# Shaping a minibinder for Drosophila acylphosphatase

How can a small protein cover exposed hydrophobic side chains while accommodating the charges around them? This site on Drosophila acylphosphatase poses that problem: a helix presents leucine, tryptophan and tyrosine, bordered by lysines, arginines, an aspartate and a serine-rich loop. The binder has 65 residues and meets the site with two helices joined by a loop.

Target sequence: MGTKDAATQTFRRKRAPPPLKAPESPNRSVQINSGSFFPLPEDKTIYNCSFEIFGIVQGVSFRMYTLRKATKLGVFGWCKNTLDDTVKGEIEGYARPFDAMRLWLQYSGSPTSRIDKCIFGETKKLTKFTYQDFTIRMD

Starting binder: QPPPSERYRKRRAFRRRMRELRERFQRLIDLIADPGISKEEYAEILRFIEELQAEKDRAIAEHAQ

Here is the predicted structure of the unmutated complex.
């Protein structure tokens, strides 16, 4: 099964989400939404950000579950293991799926993972998708 | 066959607790993706997520002792 099968998944804003800051590292405290955020019902903006997840996140099927969750939510992008024992990637989607995906990366992860810190890059607003699926990248 | 050590039992209980917390996080997060939730429900879900994280942090601290 393994990562090789998933690595080549193919050949398919307004209201900025809350600022994406690295969580405070000790005790894994994470500050979520320091102000109120509620995307308007007609918001068709596509949101995109990078992420990097620290903790026990390699060798625990994290990338496979990320792919599965992103697919369920309709979020596109990619993720990969890094040489620093982290998982990094990019997500893009409509406001609610995008927000849900960020929260999943921050608070849930794979069944046996431990998320110590999640860093999100600057959220970008797009008018169209730049990815057509969610893929696992190998180096 | 010897009985499981106390350290083994503590580790199993911790893993079970982490799995339960993860499932609760997942249910709350799936509600965020629901386009039908109200602004008040959205805010309440975020508060529950914060409380759940505090519960997780406490469980981790207790296990490390």
């Amino acid at each position: 099964m393994g990562t090789k099968d998933a690595a080549t998944q193919t050949f398919r804003r307004k209201r900025a989400p809350p600022p994406l800051k690295a969580p405070e590292s000790p005790n894994r405290s994470v500050q979520i939404n320091s102000g109120s955020f509620f995307p308007l019902p007609e918001d068709k903006t596509i949101y995109n950000c990078s992420f990097e997840i620290f903790g026990i996140v390699q060798g625990v099927s994290f990338r496979m579950y990320t792919l599965r969750k992103a697919t369920k939510l309709g979020v596109f992008g990619w993720c990969k293991n890094t040489l620093d024992d982290t998982v990094k990637g990019e997500i893009e989607g409509y406001a609610r799926p995008f927000d849900a995906m960020r929260l999943w990366l921050q608070y849930s992860g794979s069944p046996t993972s431990r998320i110590d810190k999640c860093i999100f890059g600057e959220t970008k607003k797009l008018t169209k998708f730049t990815y057509q699926d969610f893929t696992i990248r190998m180096d | 066959q010897p009985p499981p050590s106390e350290r083994y039992r503590k580790r199993r209980a911790f893993r079970r607790r982490m799995r339960e917390l993860r499932e609760r996080f997942q249910r709350l997060i799936d509600l965020i993706a629901d386009p039908g939730i109200s602004k008040e429900e959205y805010a309440e879900i975020l508060r529950f997520i914060e409380e759940l994280q505090a519960e997780k942090d406490r469980a981790i601290a207790e296990h490390a002792q």

All structures and binding outcomes here are computed predictions, with no measurements behind them. Each step mutates the current lead, the best design so far. Residues belong to the binder unless marked as the target's.

## Step 1

Problem: D30 forms salt bridges with target K69 and K72, while D57 grazes target R28. What do D30E and D57N do?

Solution: Predicted affinity is far lower, and no reliable binding arrangement emerges. The longer glutamate may fit the lysines poorly, but the charge lost at 57 could also matter.

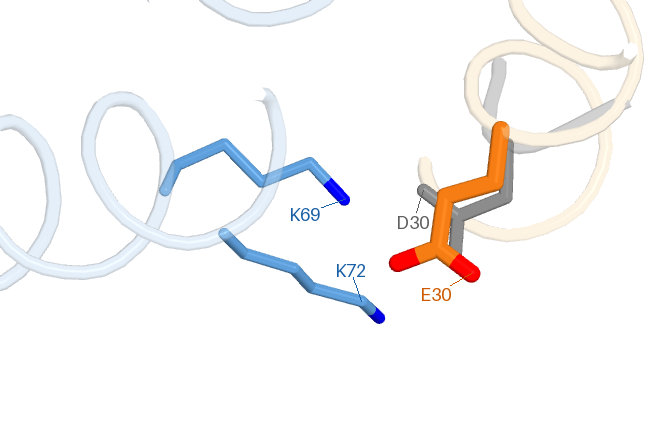
D30E on the earlier pose beside target K69 and K72, with the old side chain gray, the new one orange and target residues blue. In every panel, a dashed line is a polar contact in that particular model; the discussion ignores those that don't recur across predictions.

## Step 2

Problem: R22 hydrogen-bonds to the backbone of target G109, F25 rests on target Y107, and K39 on target F38. How do R22K, F25I and K39R fare?

Solution: Predicted affinity is about the same, so the current lead stays. K22 bonds to the backbone of target S108, S110 and S113, while I25 and R39 keep the old partners. Each mutation preserves charge or hydrophobicity, which probably explains the tolerance.

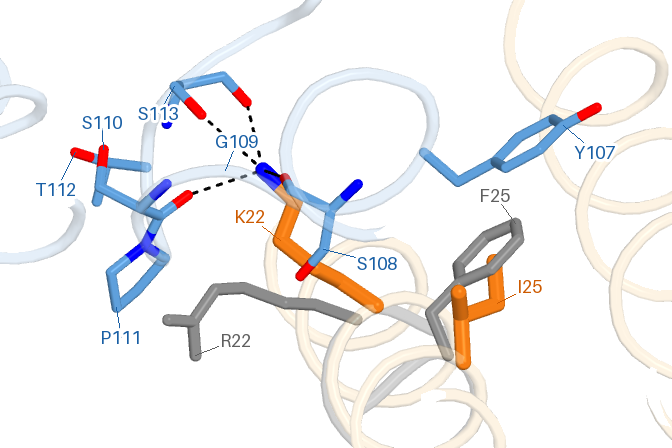
R22K and F25I beside target Y107 through S113.

## Step 3

Problem: S38 skims target F38, and I49 lies against target Y107. What follows from S38Y and I49Y?

Solution: The pair gives far lower predicted affinity, and the binder cannot be placed reliably. An aromatic ring may be too bulky at 49, although neither tyrosine is tested alone.

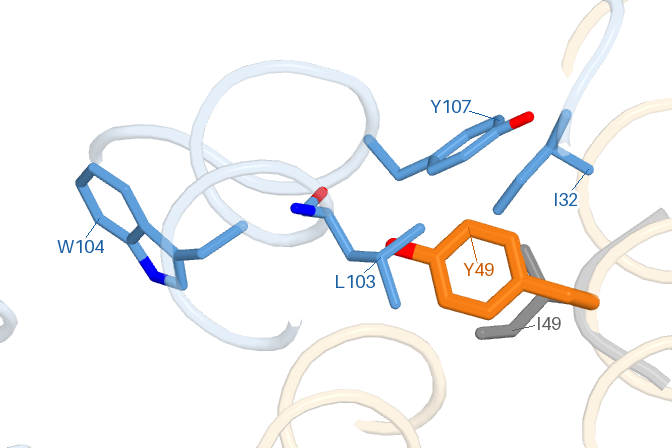
I49Y on the earlier pose, near target L103, W104 and Y107.

## Step 4

Problem: I32 nestles against target D99, A100 and L103, and I49 meets target Y107. What about I32T with I49M?

Solution: Predicted affinity is lower. M49 reaches target L103 and Y107, but T32 makes only glancing contact, and I37 stops packing against target R96. The smaller, more polar threonine probably covers its patch less well, though methionine may share the cost.

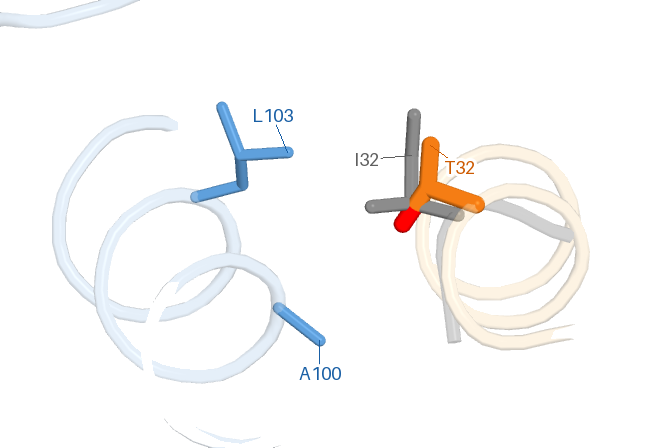
I32T facing target A100 and L103.

## Step 5

Problem: I29 sits against target A100, L103 and W104, while K39 contacts target F38 and S38 brushes it. How do I29W, S38E and K39W compare?

Solution: They leave predicted affinity far lower, with no dependable model of the complex. Tryptophan at 29 may crowd the target helix, but any of the three mutations could contribute.

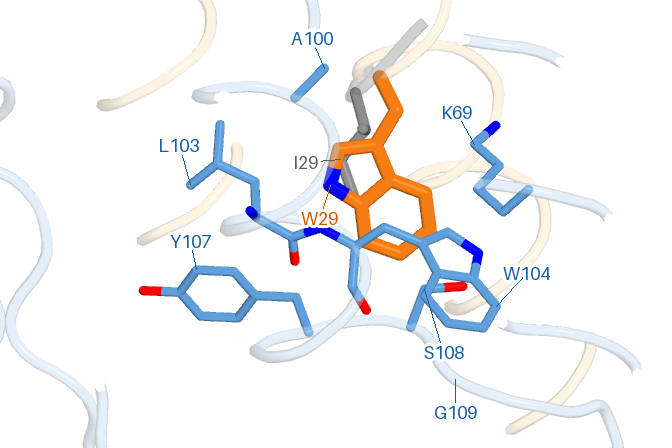
I29W on the earlier pose, among target K69, A100, L103 and W104.

## Step 6

Problem: A33 lightly touches target L73, R96 and A100. Y42 leans on target F38 and hydrogen-bonds to target D99. What comes of A33V and Y42R?

Solution: The result is lower predicted affinity. R42 forms a salt bridge with target D99 and V33 remains peripheral, but I32 loses its packing against target A100, as does I37 against target R96. The new charge pair may not repay that disturbance.

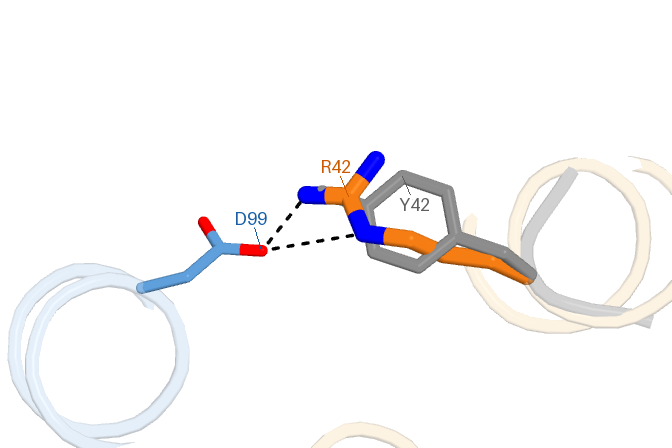
Y42R beside target D99.

## Step 7

Problem: Q26 only grazes target K69, W104 and S108, and L46 grazes target I32 and L103. What happens with the shorter side chains of Q26N and L46V?

Solution: Predicted affinity is higher, and both mutations enter the current lead. The binder shifts, N26 hydrogen-bonds to target S108, and V46 skims target S34. The shorter amide may be better placed, though valine could also help the helices settle.

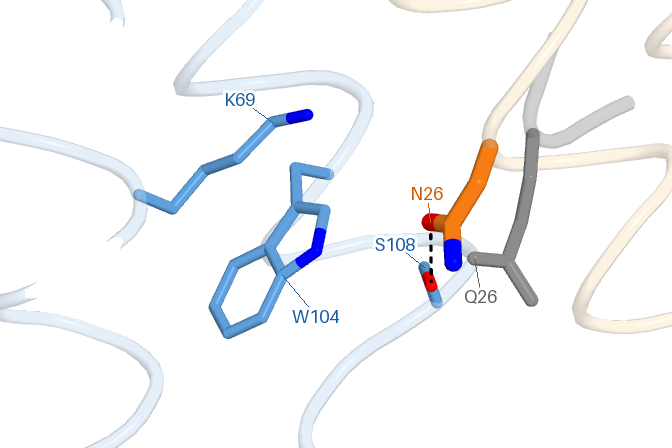
Q26N among target K69, W104 and S108.

## Step 8

Problem: Loop residue I37 makes a backbone hydrogen bond with target R96. Y42 contacts target G35 and F38 and bonds to target D99. Where do I37G and Y42S lead?

Solution: This variant has higher predicted affinity and becomes the current lead. G37 keeps the backbone bond, S42 also bonds to target R96, and K39 leaves target F38. Glycine may let the loop relax, but its effect is not isolated.

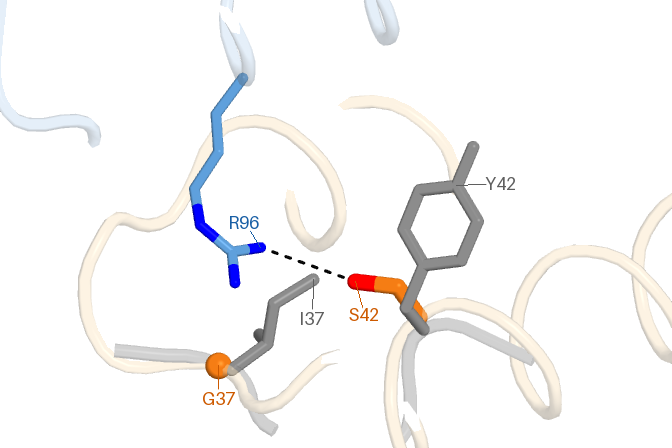
I37G and Y42S around target R96.

## Step 9

Problem: R22 bonds to the backbone of target G109 and lies on target S110 and P111. I29 contacts target A100, L103 and W104, and E50 brushes target Y107. What do R22Y, I29E and E50K bring?

Solution: Predicted affinity is higher, and all three carry forward. Y22 fits among target Y65, W104, S110 and P111, hydrogen-bonding to the tryptophan. E29 lies against target W104 and takes over from D30 in a salt bridge with target K69. K50 rests on target Y107, and M18 gains target P111 and T112, though N26 loses its bond to target S108.

A tyrosine plausibly suits this ring-lined corner, while glutamate can pack with its stem and pair with lysine at its tip. The credit belongs to the set.

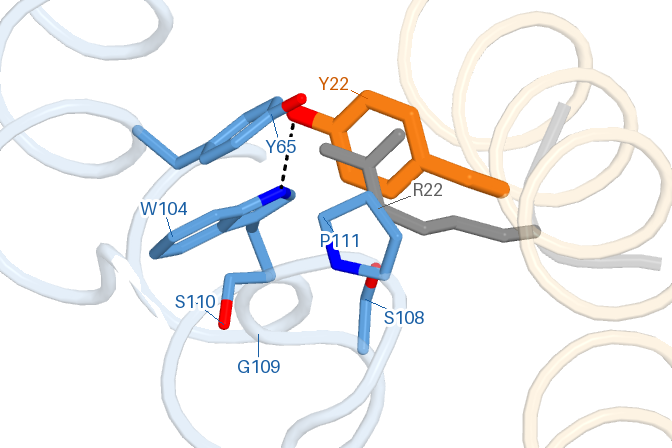
R22Y among target Y65, W104, S110 and P111.

## Step 10

Problem: Neither S42 nor A43 now touches the target consistently. What is the effect of S42Y and A43D?

Solution: Predicted affinity hardly moves, and neither is kept. Y42 bonds to target D99 and D43 stays free. The second helix gains contact with target F11 but loses it with target L103, so the changes may cancel.

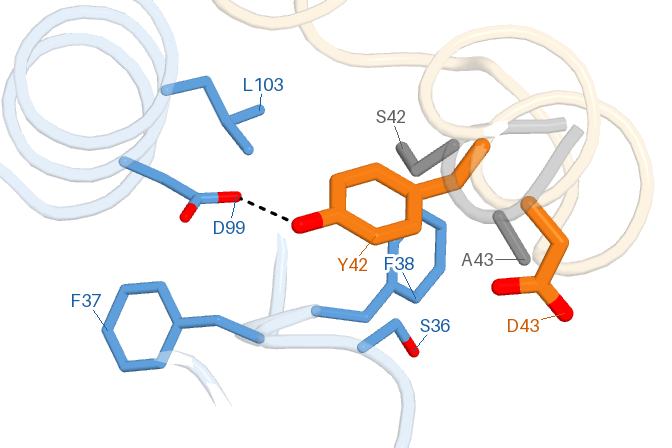
S42Y and A43D with target F38, D99 and L103.

## Step 11

Problem: Y22 sits among target Y65, W104, S110 and P111, and K50 lies on target Y107. How does the design respond to Y22K and K50E?

Solution: Far lower predicted affinity results, along with a different pose. K22 bonds to the target loop's backbone but misses target Y65 and W104, and E50 scarcely reaches target Y107. Backbone bonds apparently cannot replace the packing lost across both positions.

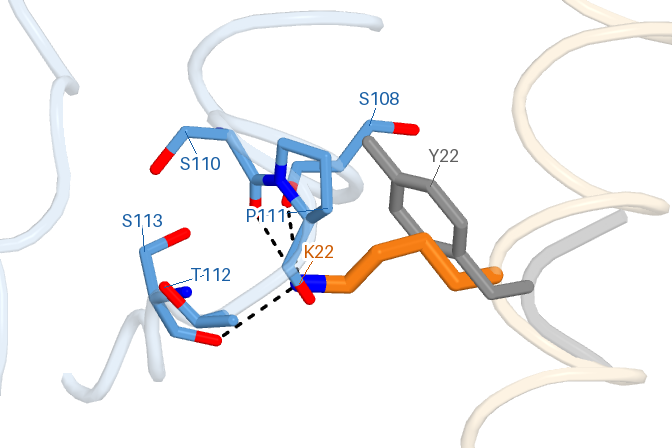
Y22K beside target S108, S110, P111 and S113.

## Step 12

Problem: E29 pairs with target K69 and contacts target W104, while S42 and A54 have no regular partners. What do E29I, S42Y and A54E yield?

Solution: Predicted affinity is lower. I29 contacts target K69, A100, L103 and W104, Y42 bonds to target D99, and E54 stays free. D30 regains target K69, but V46 and I49 leave target L103. Since S42Y is tolerated in step 10, losing E29 is a plausible cause, though A54E is not excluded.

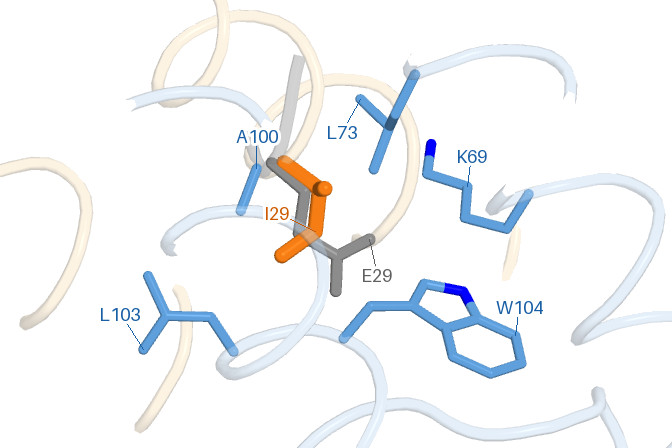
E29I among target K69, A100, L103 and W104.

## Step 13

Problem: Y22 lies between the target's aromatic rings and its P111, whereas A43 has no lasting contact. What happens with Y22K and A43D?

Solution: Predicted affinity is far lower, and no trustworthy pose appears. K50 is retained this time and A43D is tolerated in step 10, so the missing tyrosine is the likeliest explanation.

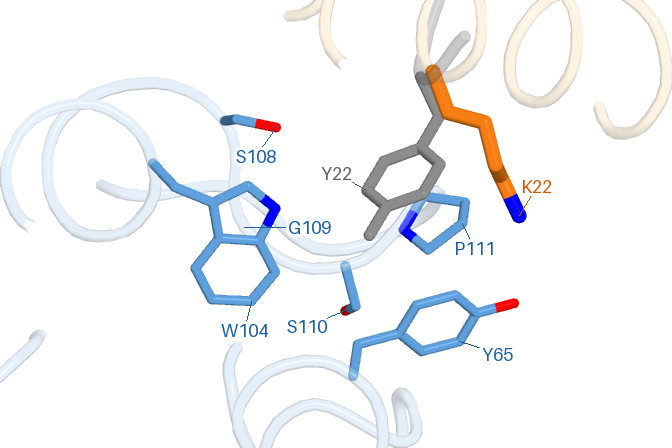
Y22K on the earlier pose, near target Y65, W104 and P111.

## Step 14

Problem: K39 has no consistent partner, and D57 just reaches target R114. How do K39P and D57L perform?

Solution: With predicted affinity essentially unchanged, the current lead stands. P39 stays free, and L57 lies along target R114. That added packing may be offset by lost hydrogen bonds from Y22 to target W104 and from K56 to target S113.

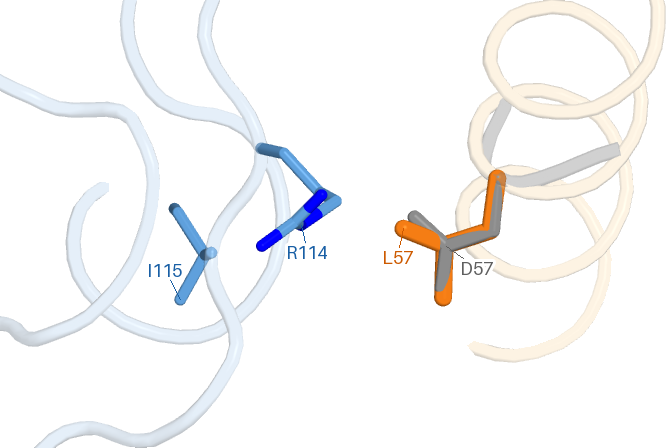
D57L beside target R114 and I115.

## Step 15

Problem: Y22 contacts target Y65, W104, S110 and P111, and K50 contacts target Y107. What if Y22R and K50E restore the starting residues?

Solution: The pose changes, and predicted affinity is far lower. R22 returns to target G109, S110 and P111, while E50 only skims target Y107. Of the step 9 mutations only I29E remains, suggesting that it needs one or both of its companions.

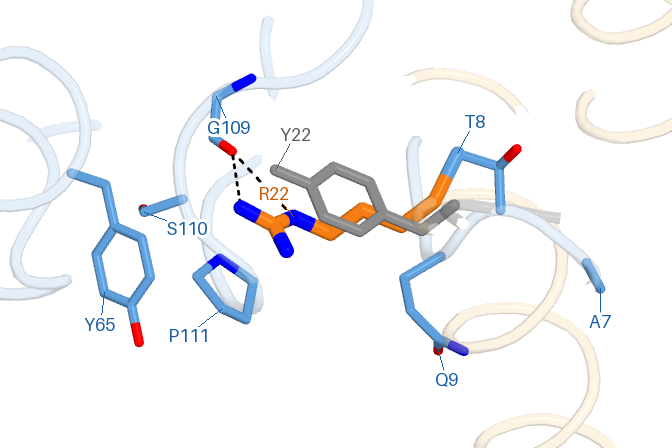
Y22R with target Y65, G109, S110 and P111.

## Step 16

Problem: R27 makes no stable contact, and loop residue P35 grazes target R96. What do R27V and P35G do?

Solution: Predicted affinity stays about level, and neither mutation is adopted. V27 remains unengaged and G35 still grazes target R96, so both positions probably contribute little.

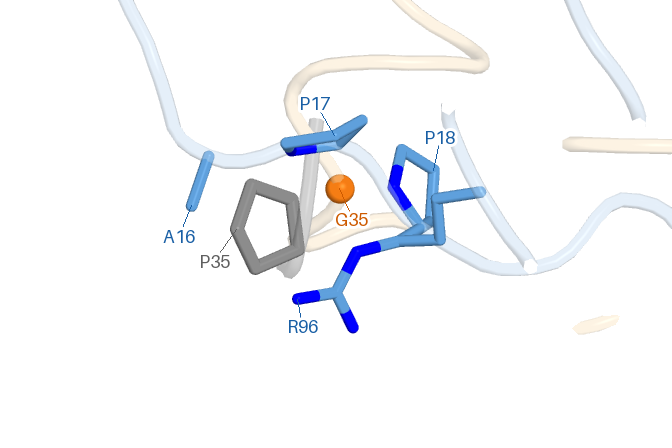
P35G with target A16, P17, P18 and R96.

## Step 17

Problem: P35 sits at the edge of target R96, and K39 lacks a steady partner. What results from P35S and K39P?

Solution: The variant is similar in predicted affinity and is set aside. S35 makes a backbone hydrogen bond with target R96 and P39 stays free, while E29 bonds to target S108 and D30 pairs with target K69. The contacts do not explain why these additions bring no gain.

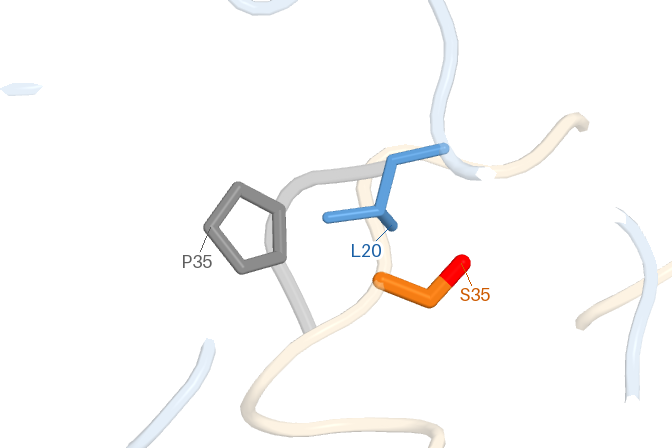
P35S with target L20.

## What does this target want from a binder?

The best design is the one from step 9, carrying R22Y, Q26N, I29E, I37G, Y42S, L46V and E50K. Its predicted affinity is far higher than the starting binder's, and its interface is modelled with confidence.

Final binder: QPPPSERYRKRRAFRRRMRELYERFNRLEDLIADPGGSKEESAEIVRFIKELQAEKDRAIAEHAQ

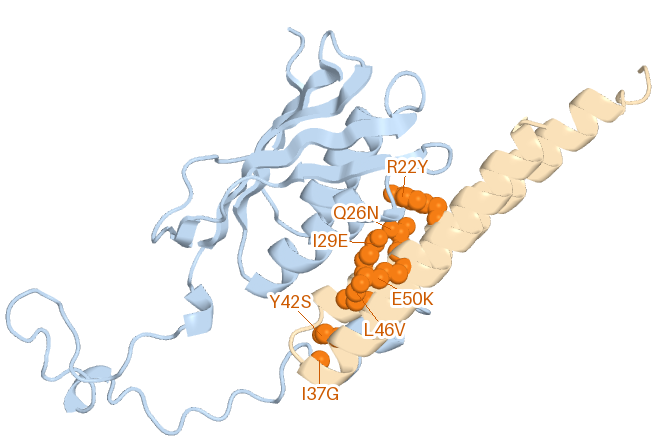
The final complex, with the target pale blue, the binder pale orange and side chains that differ from the start as orange spheres.

On the first helix, the predictions most clearly favor tyrosine at 22, against target Y65, W104 and P111. They also favor hydrophobic side chains at 25, over target Y107, and at 32, over target A100 and L103, with M18 covering target P111 and T112. Polar groups meet the lysines: N26 and E29 engage target K69, and D30 pairs with target K72.

On the second helix, the favored design puts modest hydrophobic residues, V46 and I49, against target L103, and surrounds target Y107 with I49, K50 and Q53. K56 hydrogen-bonds to the target loop's backbone, and I60 rests on target R114. Positions 27, 35, 39 and 43 appear tolerant.

The predictions argue against replacing Y22 with a basic residue. More tentatively, because these mutations come with others, they disfavor large rings at 29 or 49, a small polar residue at 32, arginine at 42 and a longer acid at 30. Extra hydrogen bonds or salt bridges do not by themselves ensure higher predicted affinity.